# Fitting a minibinder to a charged and aromatic helical surface

A surface that mixes charged and hydrophobic side chains poses a chemical dilemma: a binder must cover the greasy patches without stripping water from charges it cannot pair. The target here, a helix-turn-helix transcriptional regulator from Megamonas (possibly a single domain), presented such a surface to an 86-residue minibinder.

Target sequence: KNPLHLGMGSMSKQYRLSKACTLLRKTSLSITDISYTVGFQHAPYFTKLFTQYIGETPSEYRKEYMRFGEDSFS

Starting binder: SPARRAELAAIAAEIEEIEDAIVAALSLLYPEDPAAPPPTTTEITTATATLATLRRRLQRLLKRLKKLGEEKLIRRVRTNLWFVAD

This is the structural model for those sequences.
């Protein structure tokens, strides 16, 4: 029924984190807003998971790869 | 060196192009609207082929970055390889 059944669980996490990276680079949305936009219920868990897989916090990622500097926590 | 900075800038731009393409291909495979019909066989085949091409481009960029020793871009490419892992 699910057309990508075999890859959906794993790819869903990969999709959510890839979308989060794009939002961090291209928008001024807060880290909290991004976490909810990509489907996490708890921003601290999103931050932990993001850091685990991406290798840096969402704040650090944004600061490094975005020219806007919208993260005031840096 | 200016030549090194120019090469790294070009690689960063290509990474960003690839990142946008990854999100586009994955969004086709995972429709956000639960009422939307599932992707067709053609859409799955096209997205899968696109992801495979993007994986190969990332692998080539990783080889170049390892020679340059730029750890932050190496990490960025490895993250994207994880996004498109089969």
């Amino acid at each position: 029924k699910n057309p990508l059944h075999l890859g959906m669980g794993s790819m869903s996490k990969q999709y959510r984190l890839s979308k989060a990276c794009t939002l961090l680079r291209k928008t001024s949305l807060s880290i909290t807003d991004i976490s909810y936009t990509v489907g996490f219920q708890h921003a601290p868990y999103f931050t932990k998971l993001f850091t685990q897989y991406i290798g840096e916090t969402p704040s650090e990622y944004r600061k490094e790869y975005m020219r806007f500097g919208e993260d005031s926590f840096s | 060196s200016p030549a090194r900075r120019a090469e790294l800038a070009a690689i960063a731009a290509e990474i960003e192009e690839i990142e946008d393409a990854i999100v586009a291909a994955l969004s086709l495979l995972y429709p956000e609207d639960p009422a939307a019909p599932p992707p067709t066989t053609t859409e799955i085949t096209t997205a899968t082929a696109t992801l495979a091409t993007l994986r190969r481009r990332l692998q080539r960029l990783l080889k170049r970055l390892k020679k340059l020793g730029e750890e932050k871009l190496i990490r960025r490419v490895r993250t994207n390889l994880w996004f498109v892992a089969d």

All structures and all effects on binding were computed, not measured. Each variant was made from the working design, the best so far, and its mutations were carried forward only where stated. Target residues are labelled as such; all others belong to the binder.

## Helices 1 and 3

The first variant combined L26Q and T79I. Predicted binding improved, and both were kept. In helix 1, Q26 lay against target Y15 as leucine had, while adding a hydrogen bond to target S18. In helix 3, I79 offered target I54 a more hydrophobic partner than threonine. Either could have helped, although E32 lost its hydrogen bond to target Y15.

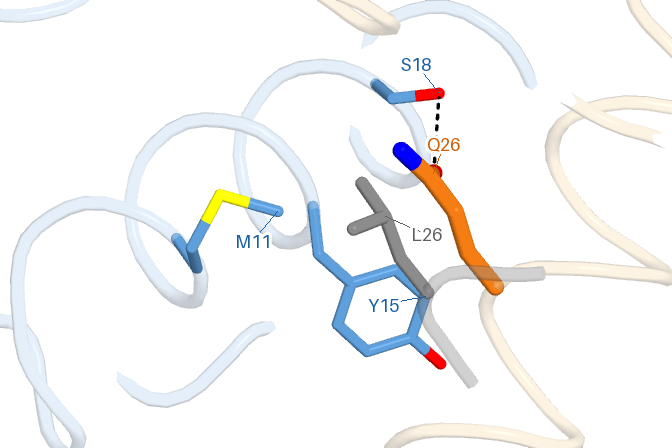
L26Q beside target M11, Y15 and S18, with the old side chain gray, the new one orange and target residues blue. Only one of the repeated predictions is pictured each time, with dashes for its possible hydrogen bonds; some don't hold up in repeat predictions, and the text doesn't count them.

The L8M, I79L variant showed far poorer predicted binding. In helix 1, position 8 let go of target F73, and A12 of target F68. L79 still met target I54, so the damage may have arisen in helix 1, though neither mutation was tested alone.

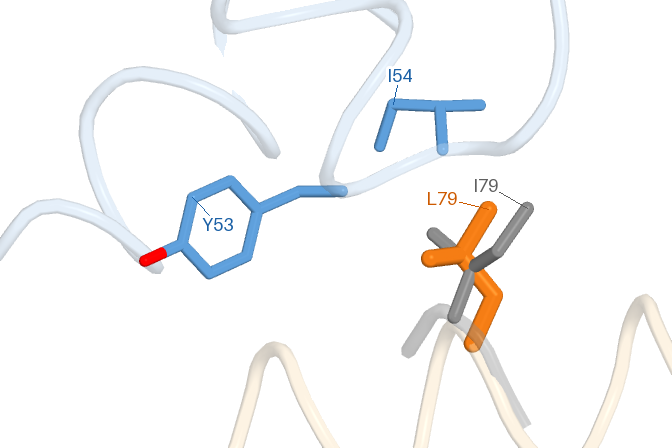
I79L with target Y53 and I54.

For the D20Q, V23Q, S27I variant, the modelled interface bound far worse. Neutralizing D20 removed its salt bridge to target K26. Q23 settled against target T22, which valine had only grazed, and I27 lost serine's slight contact with target Y15. The binder shifted, perhaps because this face of helix 1 could not accommodate the extra bulk.

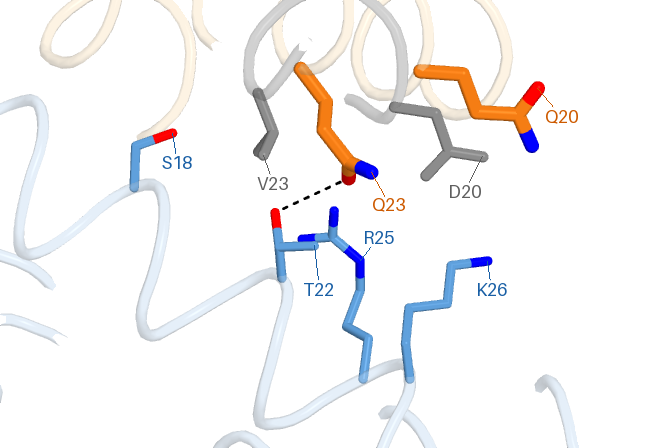
V23Q and D20Q with target S18, T22, R25 and K26.

The E16R, Q26K, R76M variant, modelled on the target, appeared a much weaker binder. K26 lacked glutamine's hydrogen bond to target S18, M76 left target Y65, and the pose moved. Although the positive charge at 76 near target R25 was gone, R16 now lay against that same arginine. Adding cations opposite a basic patch was plausibly costly.

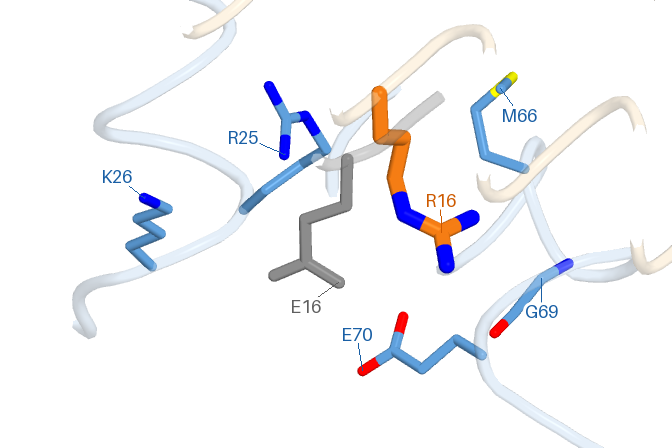
E16R with target R25 and K26.

## The loop after helix 1, and helix 2

The binder was next changed by E32L. An enhancement of binding was predicted, and L32 joined the working design. This loop residue traded a salt bridge with target K19 for packing on target Y15. Exposed ion pairs compete with water, so covering an aromatic ring may have been worth more. Elsewhere, K72 gained hydrogen bonds to target E64 and Y65, while contacts with target F68 and F73 lapsed.

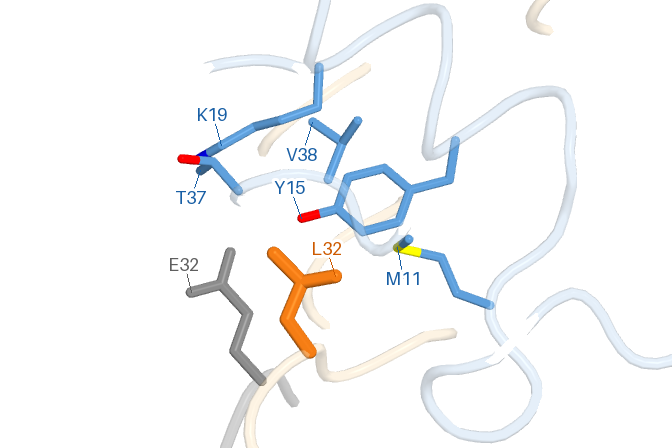
E32L with target M11, Y15 and K19.

After E19V, Y30R and R75Y, the binder showed a large loss in predicted affinity. Previously, E19 had paired with target R25, R75 had paired with target E64, and Y30 had covered target M11 and Y15. The variant could not be placed reliably, leaving its contacts unknown.

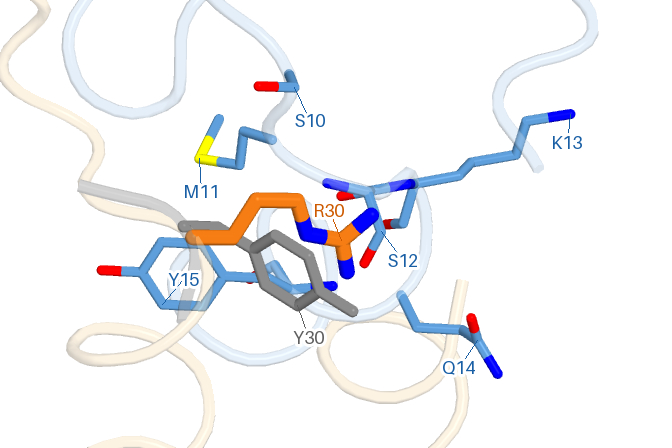
Y30R, overlaid on the earlier design's pose, with target M11, S12 and Y15.

L61I was then examined, and predicted binding was essentially unaffected. Neither side chain at this helix 2 position made lasting contact with the target, although A85 lost its backbone hydrogen bond to target Q14.

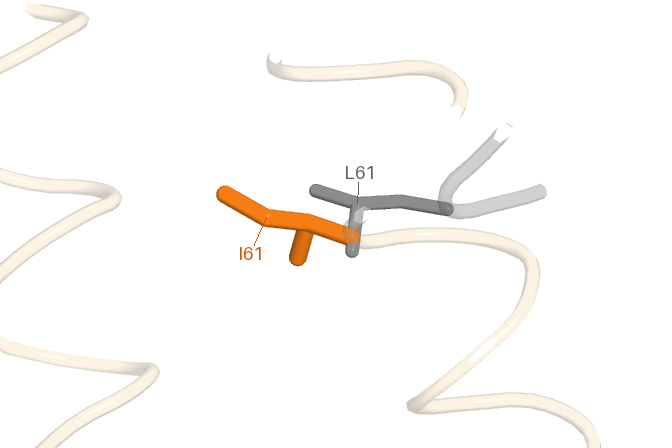
L61I, with no target residue near enough to draw.

The E19D, Y30T, L32Q variant showed far poorer computed binding. It shortened the acid facing target R25 and replaced hydrophobic side chains at target Y15 with polar ones. Any of these could have mattered, but no trustworthy pose emerged to distinguish them.

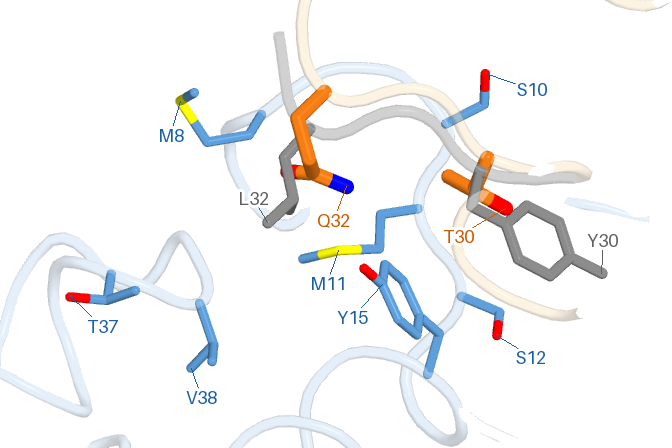
L32Q and Y30T, overlaid on the earlier design's pose, with target M11 and Y15.

## Around target R25 and Y65

For the E16D, E19Q, R76E variant, the interface was predicted to bind far worse. D16 left target R67 for target R25 and K26, Q19 held target R25 with a hydrogen bond in place of a salt bridge, and E76 moved from target Y65 to target Y61. K72 also released target E64 and Y65. The new pairings apparently did not repay these losses.

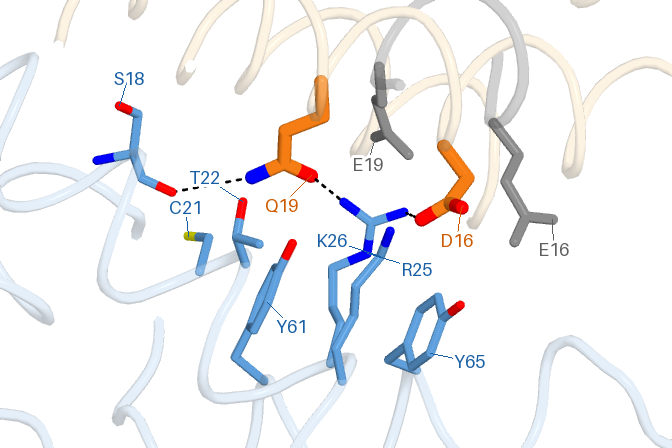
E19Q and E16D with target R25, K26 and Y61.

The K72M variant, modelled in the complex, seemed a weaker binder. Methionine packed against target E64 and F68, but the hydrogen bond to the backbone of target E64 vanished, as did that from the binder's backbone to target Y65. These polar links may have helped seat helix 3.

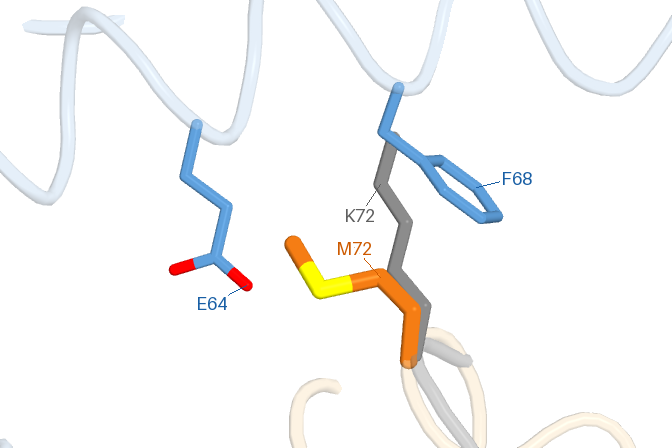
K72M with target E64 and F68, the old binder overlaid on the new pose.

## Hydrophobic patches and their edges

The binder was changed by L32D, E70S and F83L. Stronger binding was predicted, and all three entered the working design. D32 gave up target Y15 to restore the salt bridge with target K19, while S70 brushed target S72 where glutamate had made no steady contact. In helix 3, L83 retained target L17 and S18 but left target C21 and I54, and W82 now reached target I54. The smaller leucine perhaps made room for tryptophan, but no mutation could be credited individually.

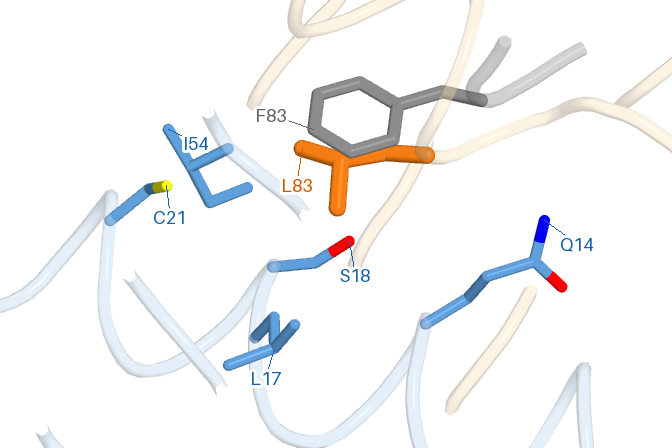
F83L with target L17, S18, C21 and I54.

After E16L and D32P, expected affinity fell far below that of the working design. L16 exchanged a salt bridge with target R67 for packing on target Y65 and F68, and P32 merely skimmed target K19, aspartate's former partner. Since leucine had served at 32 without a charge, proline's rigid backbone or the change at 16 seemed the likelier cause.

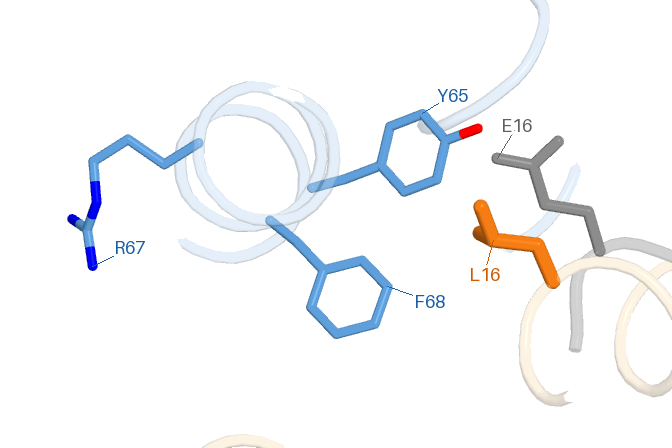
E16L with target Y65, R67 and F68.

S27A and L73K were examined together, and predicted binding stayed about the same. A27 rested on target Y15 as serine had. K73 left target F73 and only grazed target E70, while L8 and A12 also lost target F73, suggesting that this patch was dispensable.

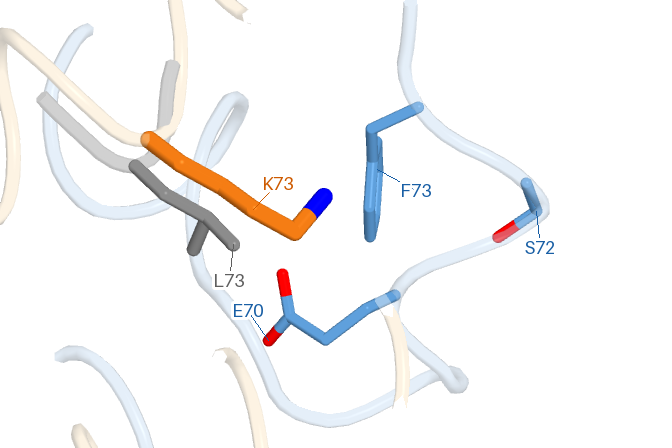
L73K with target E70, S72 and F73.

## The charged faces of helices 1 and 3

The E17R, S27G, K72M variant showed roughly unchanged predicted binding. Position 17 stayed off the interface, and G27 kept only a faint contact with target Y15. This time M72 preserved both the packing on target E64 and Y65 and the backbone hydrogen bond to the latter, which may explain why methionine was now tolerated.

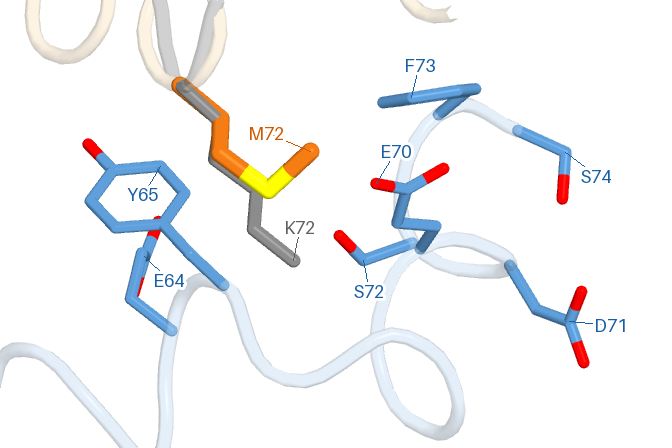
K72M with target E64, Y65 and F73.

For the E19Q variant, the computed interface bound far worse. Glutamine still lay against target R25 and added a hydrogen bond to target Y61, but could not form the salt bridge. E16 paired with target R25 instead, and K72 lost contacts with target E64 and Y65. Because glutamine nearly matches glutamate in shape, this lone mutation pointed to the charge at 19.

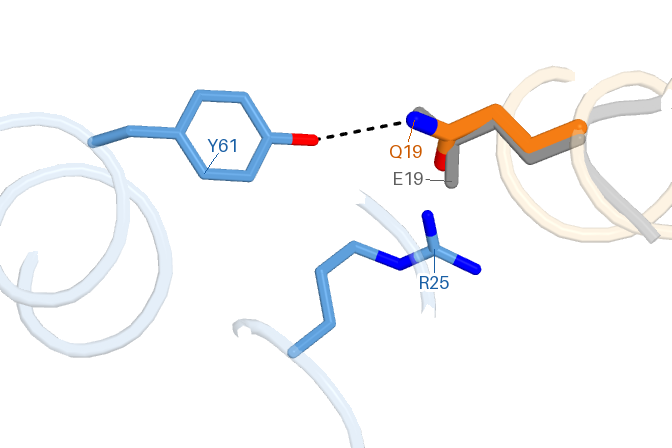
E19Q with target R25 and Y61.

The L29I, K72A, R75Y variant appeared much weaker when modelled with the target. I29 lost marginal contacts with target L4 and M11, and A72 met target F68 instead of target E64 and Y65. Y75 gave up the salt bridge to target E64 for packing on target E56 and a hydrogen bond to the backbone of target I54. Releasing target E64 plausibly loosened helix 3.

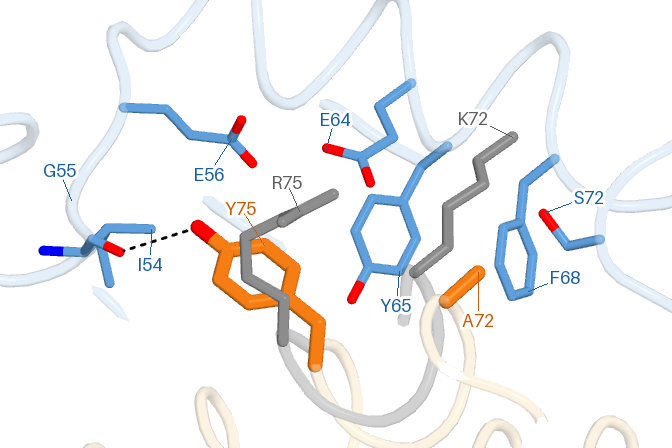
K72A and R75Y with target I54, E56, E64, Y65 and F68.

The binder was changed by E19Q, K72L and I79M, and a severe impairment of binding was predicted. Q19 replaced its salt bridge with hydrogen bonds to target S18, T22 and R25, L72 traded target Y65 for target F68, and the pose shifted. M79 extended to target C21, while W82 lost target I54. The missing charge at 19 might alone have accounted for the result.

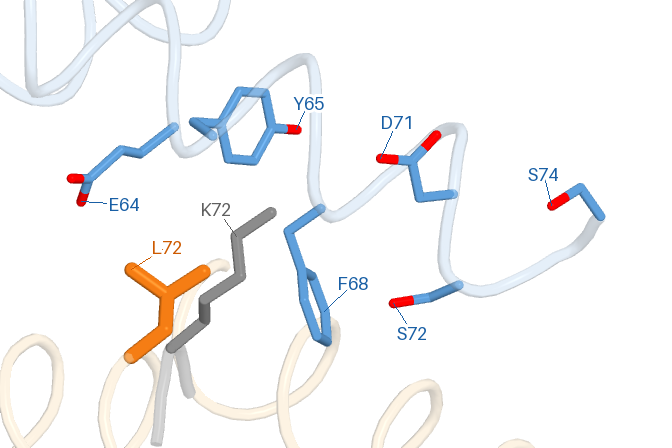
K72L with target E64, Y65 and F68.

## The whole interface

The best design carried L26Q, E32D (by way of leucine), E70S, T79I and F83L. It was predicted to bind far better than the starting binder, with a confidently modelled interface.

Final binder: SPARRAELAAIAAEIEEIEDAIVAAQSLLYPDDPAAPPPTTTEITTATATLATLRRRLQRLLKRLKKLGSEKLIRRVRINLWLVAD

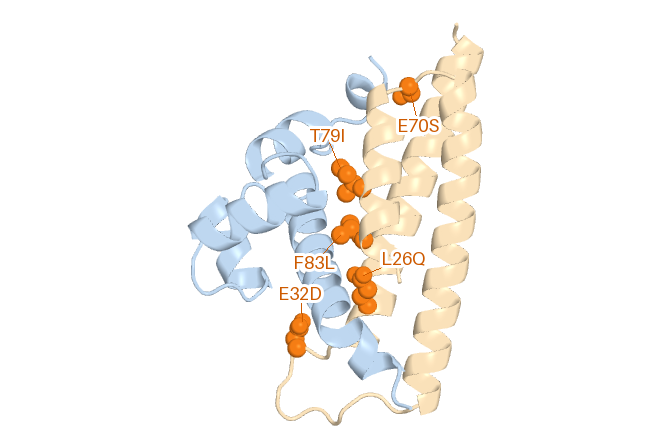
The final complex, with the target pale blue, the binder pale orange and side chains that differ from the start as orange spheres.

The predictions favored an acidic helix 1 facing the target's basic residues. The clearest case was glutamate at 19 against target R25, with less direct support for E16 and D20 against target R67 and K26. Around target Y15, they favored a design with hydrogen-bonding glutamine at 26, a small residue at 27 and aromatic Y30, while position 32 accepted leucine or aspartate.

On helix 3, they favored hydrophobic I79, W82 and L83 over the patch around target L17 and I54, R75 paired with target E64, and a long side chain at 72, most reliably lysine, with its backbone bonded to target Y65. They argued most directly against neutralizing E19. Combined mutations also cautioned against cations at 16 and 26, bulk at 23 and 27, removal of the ring at 30, and proline at 32.